User: The target is an AraC family transcriptional regulator from Leptospira.

Target sequence: MNLADHSFTNAIRRFCGNLLPQTLNLDKEDSFKDVPPPDPAQNEIYLKVLRNVDFENVEFRINEFLSKKGFKDEELRLLDFAAELGLSLHQASYYLNKNLKTTFTDFMNFNRLEEAKRLIFENGKKFNLLEICYASGFNSLATFHRACRKFAKCTPKELRFEIIERKNEIRSISGYKNEI

Starting binder: QSIFDRIENDEDNGDILWAMYDLEDKIKDSGFNDPAAKAKLRSLIEELAKKYGNPEEIKSEFRDVLDQ

In silico complex, binder last:
Amino acid sequence: MNLADHSFTNAIRRFCGNLLPQTLNLDKEDSFKDVPPPDPAQNEIYLKVLRNVDFENVEFRINEFLSKKGFKDEELRLLDFAAELGLSLHQASYYLNKNLKTTFTDFMNFNRLEEAKRLIFENGKKFNLLEICYASGFNSLATFHRACRKFAKCTPKELRFEIIERKNEIRSISGYKNEI
Amino acid sequence: QSIFDRIENDEDNGDILWAMYDLEDKIKDSGFNDPAAKAKLRSLIEELAKKYGNPEEIKSEFRDVLDQ
């Protein structure tokens, strides 16, 4: 099934466990800074920055962005993402930090990793991990490897093994022969 | 980039490539204070460079952790 829509992504997430990250460690902040979560003194500035934002429309546009797999654009910057949401740069950064509890870098790489998991689940070992990496929107093997370590707590090779093992386990429950 | 395609398509050499990224993480986690991991990483770079004839592309991928 070749669906890029929300329901197929959710089925993969059920097998792999997460819809969106709840808490994120920031690992590369110097070259592209997301705004940290505001302390109480910063909360007034945060509320002013987002005062006129239609959050339902932002959520709709995020779901549209995910449905069309906008994260596959390896050159997408926070400014481009903000434009997709109808937000300024500062509004997008504050929204990600406050409402989604994430940074732009982690938001993008988490969703790219979920796509990598989907591609592995659908294709098994048909494609090597380099092909999976770039098809998912990562711009380097190092970034792909680090996303696997950060979000899945394993290497890309271990991730693929776990996904294929889980797929074979499902087939065994349904009564079909084991496939490696 | 294309050399990494060739490396990953060879299953044995693909395993080496991912082990090199594990060594990179190990070196970074040690605050760049793991001479054994650095030496092993250099050894694996030389091993792949012999097979693919493009050592500078492979070396440049890991330069940040080796030049520390």

All structures and binding effects here are computed, so experiments might show something different.

What does Ile3Val do in the binder's first helix?

Model: The starting design has no reliable pose, so Ile3 has no known partners. The variant is predicted to bind more weakly and is dropped. Its placement is also uncertain, leaving no contacts to explain why.

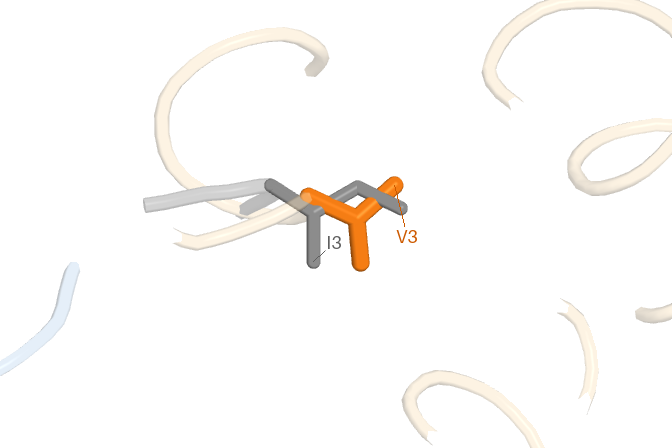
Ile3Val, with no target residue near enough to draw; close-ups show old side chains in gray, new ones in orange and target residues in blue. Here and below, any dashes link polar atoms that lie close in one sampled model; some don't hold up in repeat predictions, and the text doesn't count them.

User: And Asp29Glu, in the second helix?

Model: Asp29 likewise has no assignable contacts. Predicted binding is weaker with the longer acid, and the pose remains unresolved, so the cause is unclear.

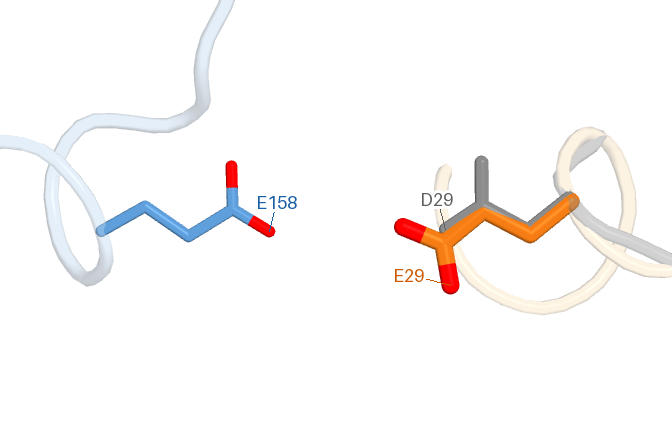
Asp29Glu with the target's Glu158.

User: What about Asp25Gly, one turn earlier?

Model: Asp25's partners are also unknown. This variant is predicted to bind more weakly, again without a dependable pose. Glycine may destabilize the helix. The starting design stays the current lead.

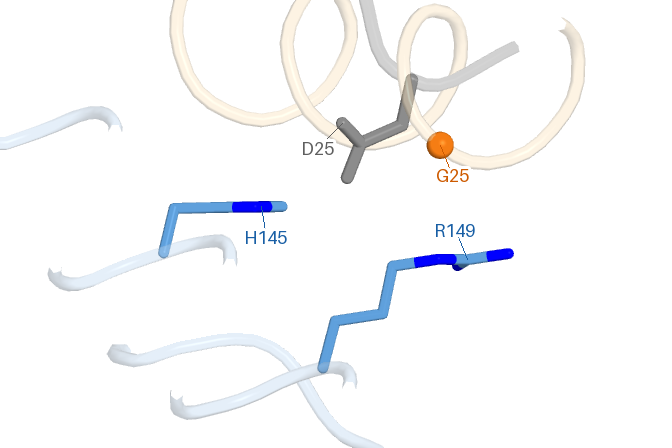
Asp25Gly with the target's His145 and Arg149.

User: How does Asp5Ser fare in the first helix?

Model: Asp5 has no established contacts. The variant is predicted to bind more tightly and becomes the current lead. A credible pose emerges, with Ser5 hydrogen bonding to the target's Asn128 through both backbone and side chain. A small, neutral hydroxyl probably suits this loop better than a carboxylate.

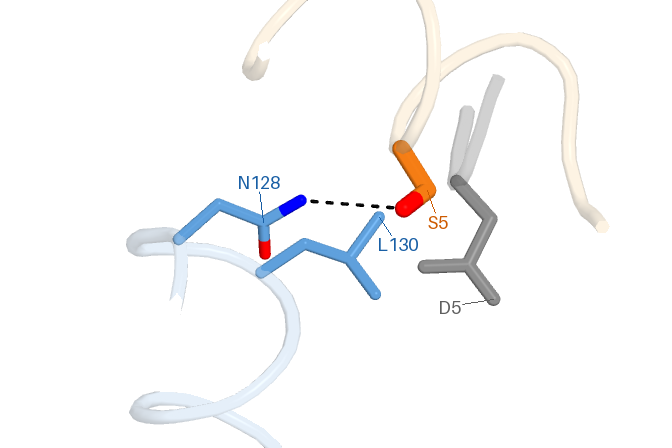
Ser replacing Asp5, with the target's Asn128 and Leu130.

User: What happens with Leu17Tyr?

Model: Leu17, in the second helix, only grazes the target's Leu141. Tyrosine is predicted to bind much more weakly, and the pose becomes uncertain. A bulky ring with a polar tip may fit poorly here.

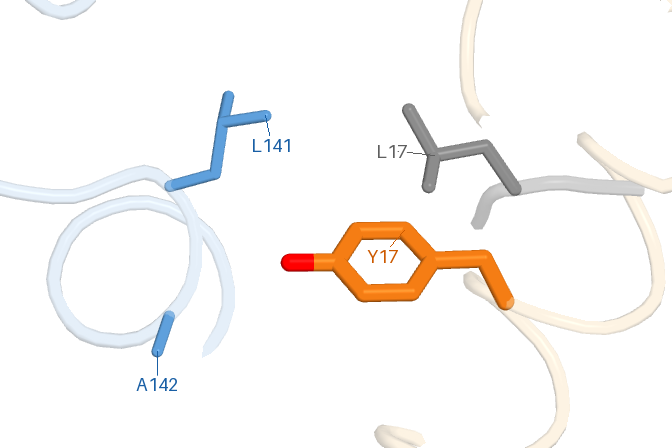
Leu17Tyr with the target's Leu141 and Ala142.

User: And Ser5Thr?

Model: Ser5 hydrogen bonds to the target's Asn128. With threonine, the design is predicted to bind more weakly and has no clear placement. The hydroxyl survives, so the extra methyl may crowd the loop or strain the helix.

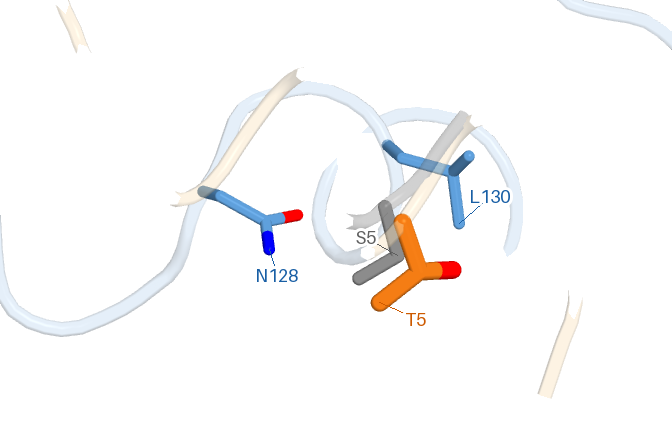
Ser5Thr with the target's Asn128 and Leu130.

User: What does Glu8Tyr do?

Model: Glu8, in the first helix, rests against the target's Leu129 and hydrogen bonds to its backbone. Much weaker binding is predicted, with no trustworthy pose. The rigid ring may be too large for this spot.

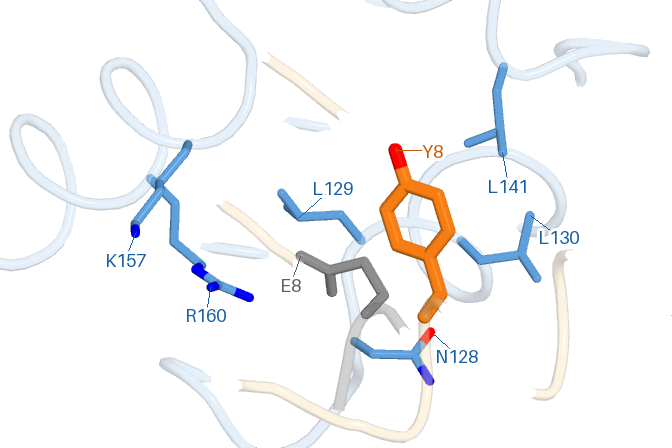
Glu8Tyr with target residues including Leu129, Leu130 and Leu141.

User: How about Lys28Ala, in the second helix?

Model: Lys28 lies near the target's Arg146, another positive charge. The variant is predicted to bind far more weakly and loses its defined pose. The contacts do not explain this, since removing a repulsion would be expected to help.

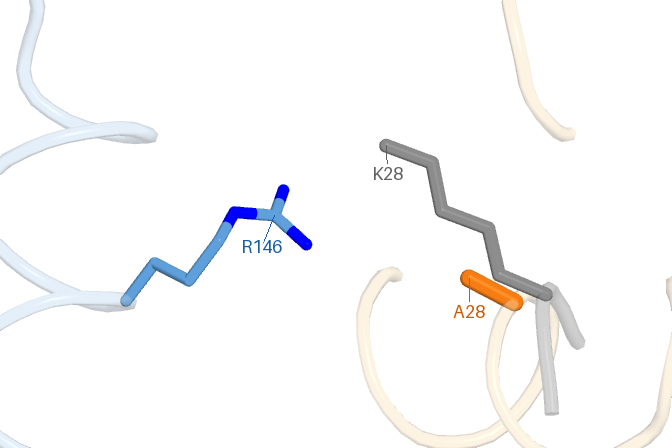
Lys28Ala with the target's Arg146.

User: And Glu11Trp?

Model: Glu11, early in the second helix, hydrogen bonds through its backbone to the target's Lys157. Predicted binding is much weaker, and no reliable pose remains. A large aromatic probably suits these basic surroundings less well than an acid.

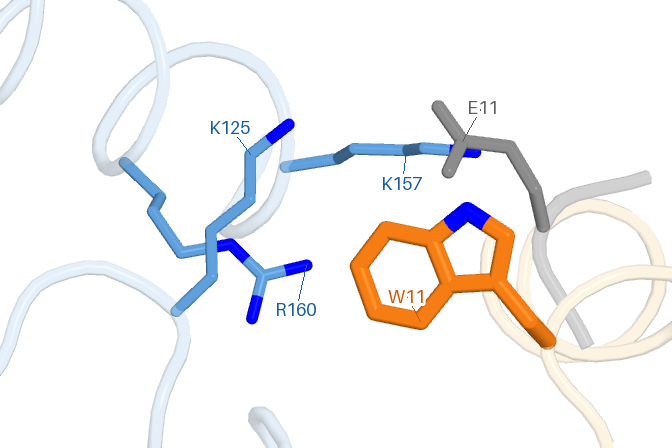
Glu11Trp with the target's Lys125, Lys157 and Arg160.

User: What comes of Trp18Ile?

Model: Trp18, in the second helix, nestles against the target's Leu129, Leu141, His145 and Pro156. Isoleucine is predicted to bind far more weakly, leaving the placement in doubt. It probably cannot span the patch that the broad indole ring covers.

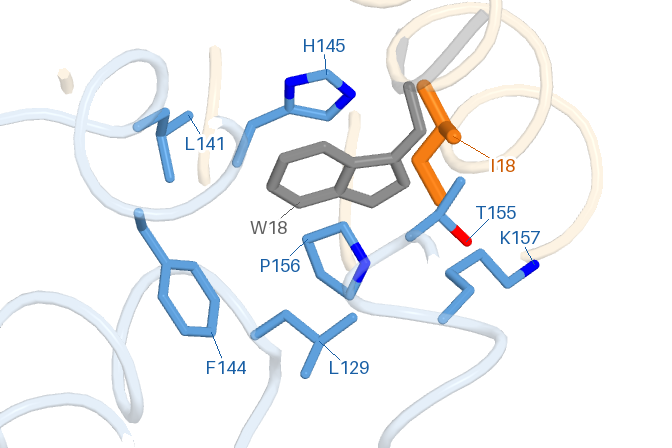
Trp18Ile with target residues including Leu129, Leu141, His145 and Pro156.

User: And Asp22His, one turn along?

Model: Asp22 hydrogen bonds to the target's His145. The prediction is for much weaker binding, without a settled pose. Histidine may disrupt that bond, and it gives up a negative charge near the target's Arg149.

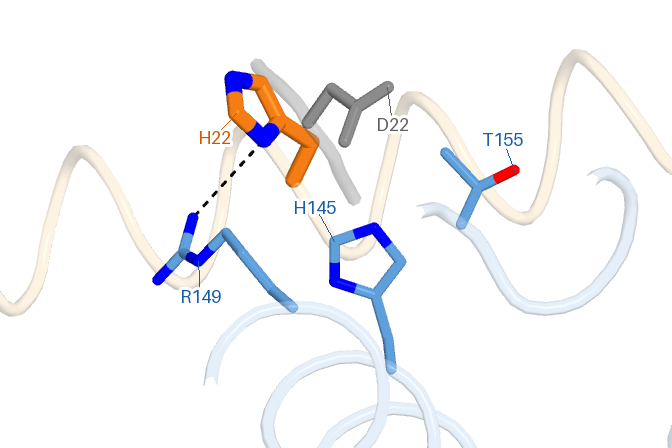
Asp22His with the target's His145, Arg149 and Thr155.

User: What about Leu17Phe?

Model: Leu17 has just its light touch on the target's Leu141. The variant is predicted to bind more weakly. Phe17 does pack against Leu141, but the target's Leu129 loses its hydrogen bond with the binder's Glu8 and its packing with Trp18. The ring seems to gain one contact by displacing others.

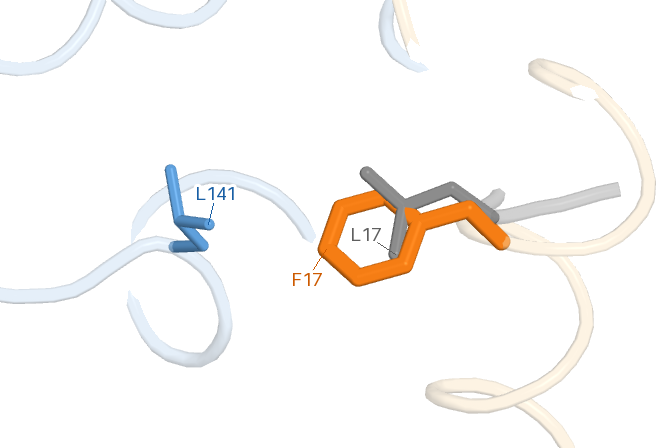
Leu17Phe with the target's Leu141.

User: How does Trp18Leu do?

Model: Trp18 covers the largely hydrophobic patch around the target's Leu141 and Pro156. Leucine is predicted to bind much more weakly, with no convincing pose. Together with isoleucine, this suggests the site needs size and flatness as well as hydrophobicity.

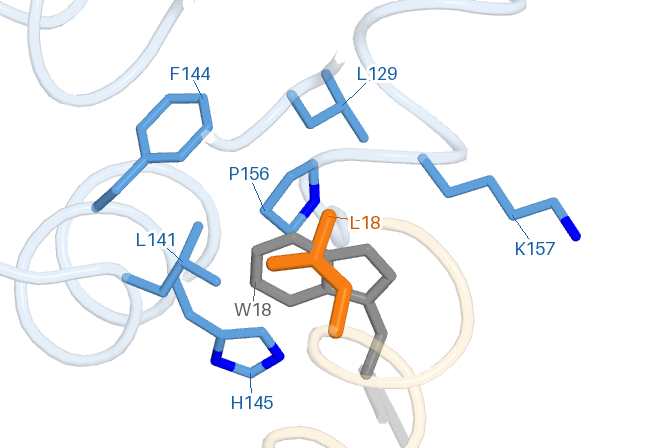
Trp18Leu with target residues including Leu129, Leu141, His145 and Pro156.

User: And Asp15Gln, in the same helix?

Model: Asp15 leans on the target's Lys157 and forms a salt bridge with it. Far weaker binding is predicted, and the pose is unresolved. Neutral glutamine cannot supply that charge pairing, which is the likely cause.

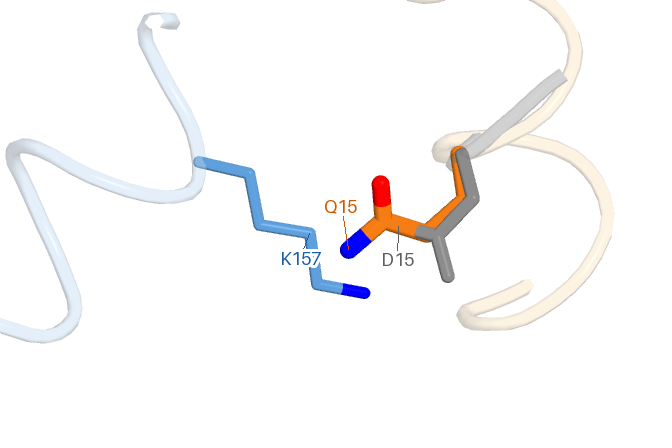
Asp15Gln with the target's Lys157.

User: What does Glu11Lys do?

Model: Glu11's backbone hydrogen bonds to the target's Lys157. The charge reversal is predicted to bind more weakly and has no firm placement. Like tryptophan, lysine removes an acid near the target's lysines, which may explain both results. The Asp5Ser design remains the current lead.

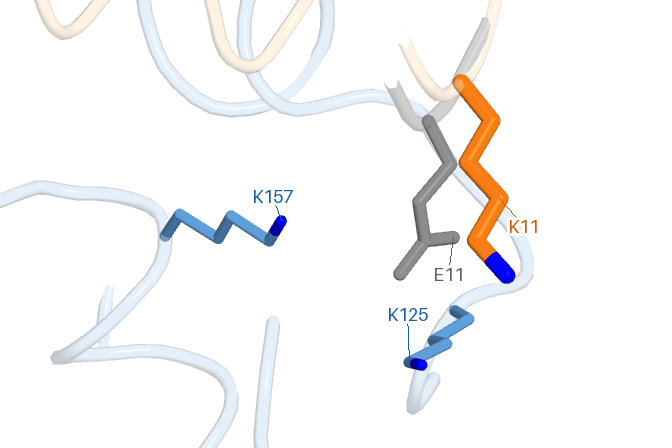
Glu11Lys with the target's Lys125 and Lys157.

User: And Glu8Leu?

Model: Glu8 packs on the target's Leu129 and hydrogen bonds to its backbone. This variant is predicted to bind much more tightly and becomes the current lead. Leu8 sits against the target's Leu129, Leu130 and Leu141, though the hydrogen bond goes and the binder's Asn9 stops packing on the target's Asn128. This leucine cluster apparently prefers a medium aliphatic side chain to either an acid or tyrosine.

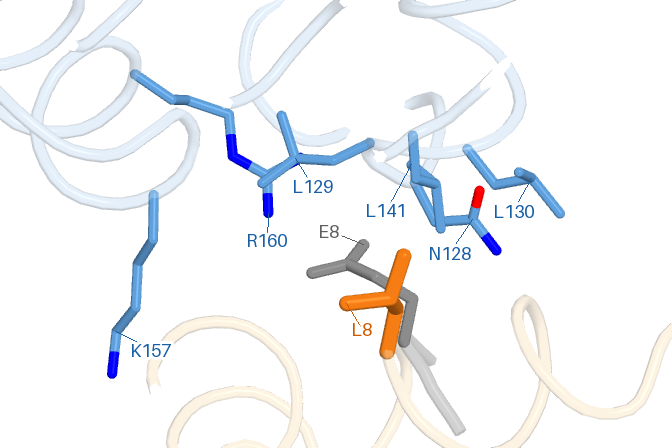
Glu8Leu with target residues including Leu129, Leu130 and Leu141.

User: What about Gly14Glu, in the second helix?

Model: Gly14 has no consistent contact with the target. The variant is predicted to bind more tightly and takes over as the current lead. Glu14 lies along the target's Lys157 and forms a salt bridge with its Arg160, while the binder's Leu8 loses contact with the target's Leu129. The new charge pair probably helps, and replacing glycine may also steady the helix.

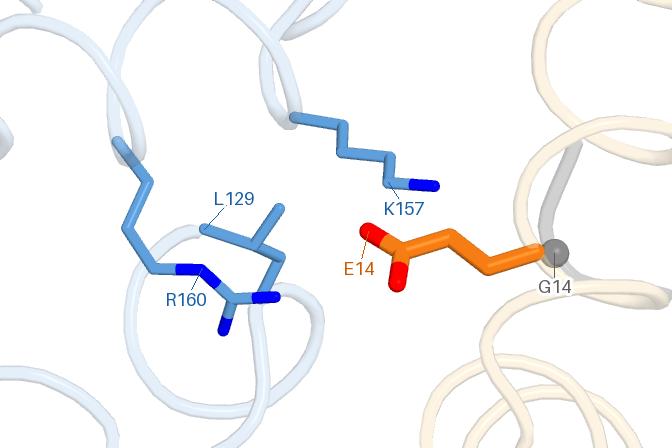
Gly14Glu with the target's Leu129, Lys157 and Arg160.

User: And Glu61Phe, in the fourth helix?

Model: Glu61 just brushes the target's Ala142. Phenylalanine is predicted to bind far more weakly, with no dependable pose, so the current lead stands. So faint a contact does not account for the drop.

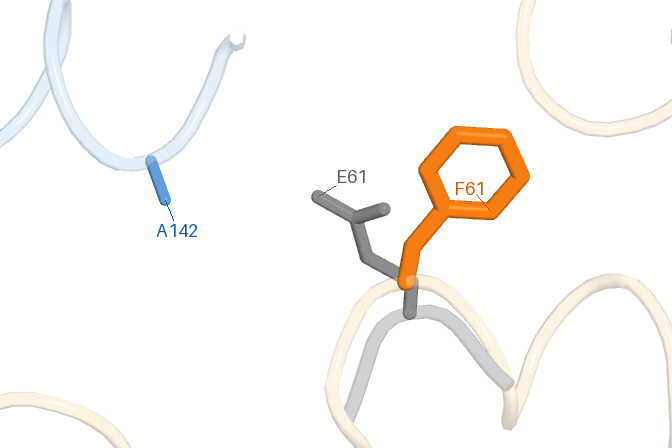
Glu61Phe with the target's Ala142.

User: Which design is best overall, and what does this target want from a binder?

Model: The best carries Asp5Ser + Glu8Leu + Gly14Glu. It is predicted to bind much more tightly than the starting design, with a confidently modelled interface.

Final binder: QSIFSRILNDEDNEDILWAMYDLEDKIKDSGFNDPAAKAKLRSLIEELAKKYGNPEEIKSEFRDVLDQ

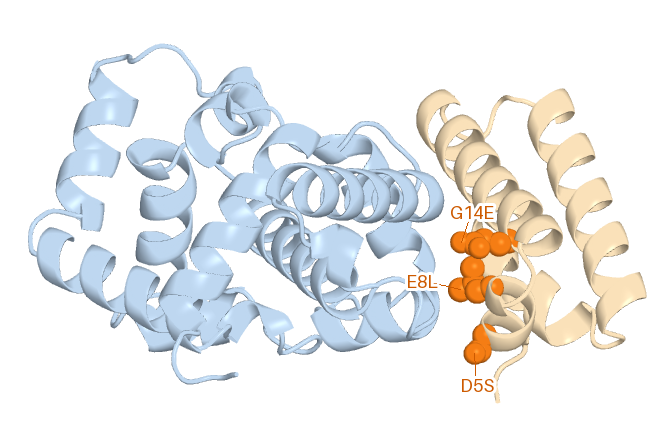
The whole final complex, with the target pale blue, the binder pale orange and side chains that differ from the start as orange spheres.

The predictions favor a hydrophobic center flanked by acids, presented by the binder's first two helices. The binder's Phe4, Leu8, Trp18 and Tyr21 all pack on the target's Leu141. Position 18 favors the broad tryptophan ring, which also reaches the target's Leu129, His145, Thr155 and Pro156, while position 8 favors leucine. Beside them, the binder's small, polar Ser5 and Asn9 hydrogen bond to the target's Asn128.

The binder's acids meet the target's basic residues: Glu11 pairs with Lys125, Glu14 with Arg160, Asp15 with Lys157, Asp22 with Arg149, and both Asp25 and Asp29 with Arg146. Asp22 and Asp25 also hydrogen bond to the target's His145. The roles of the binder's Phe4, Asn9 and Tyr21 rest on modelled contacts alone.

The predictions argue against aromatic rings at binder positions 8, 11, 17 and 61, smaller aliphatic side chains at 18, threonine or aspartate at 5, and giving up the acids at 11, 15 and 22. They also favor keeping Lys28, even though it faces a like charge.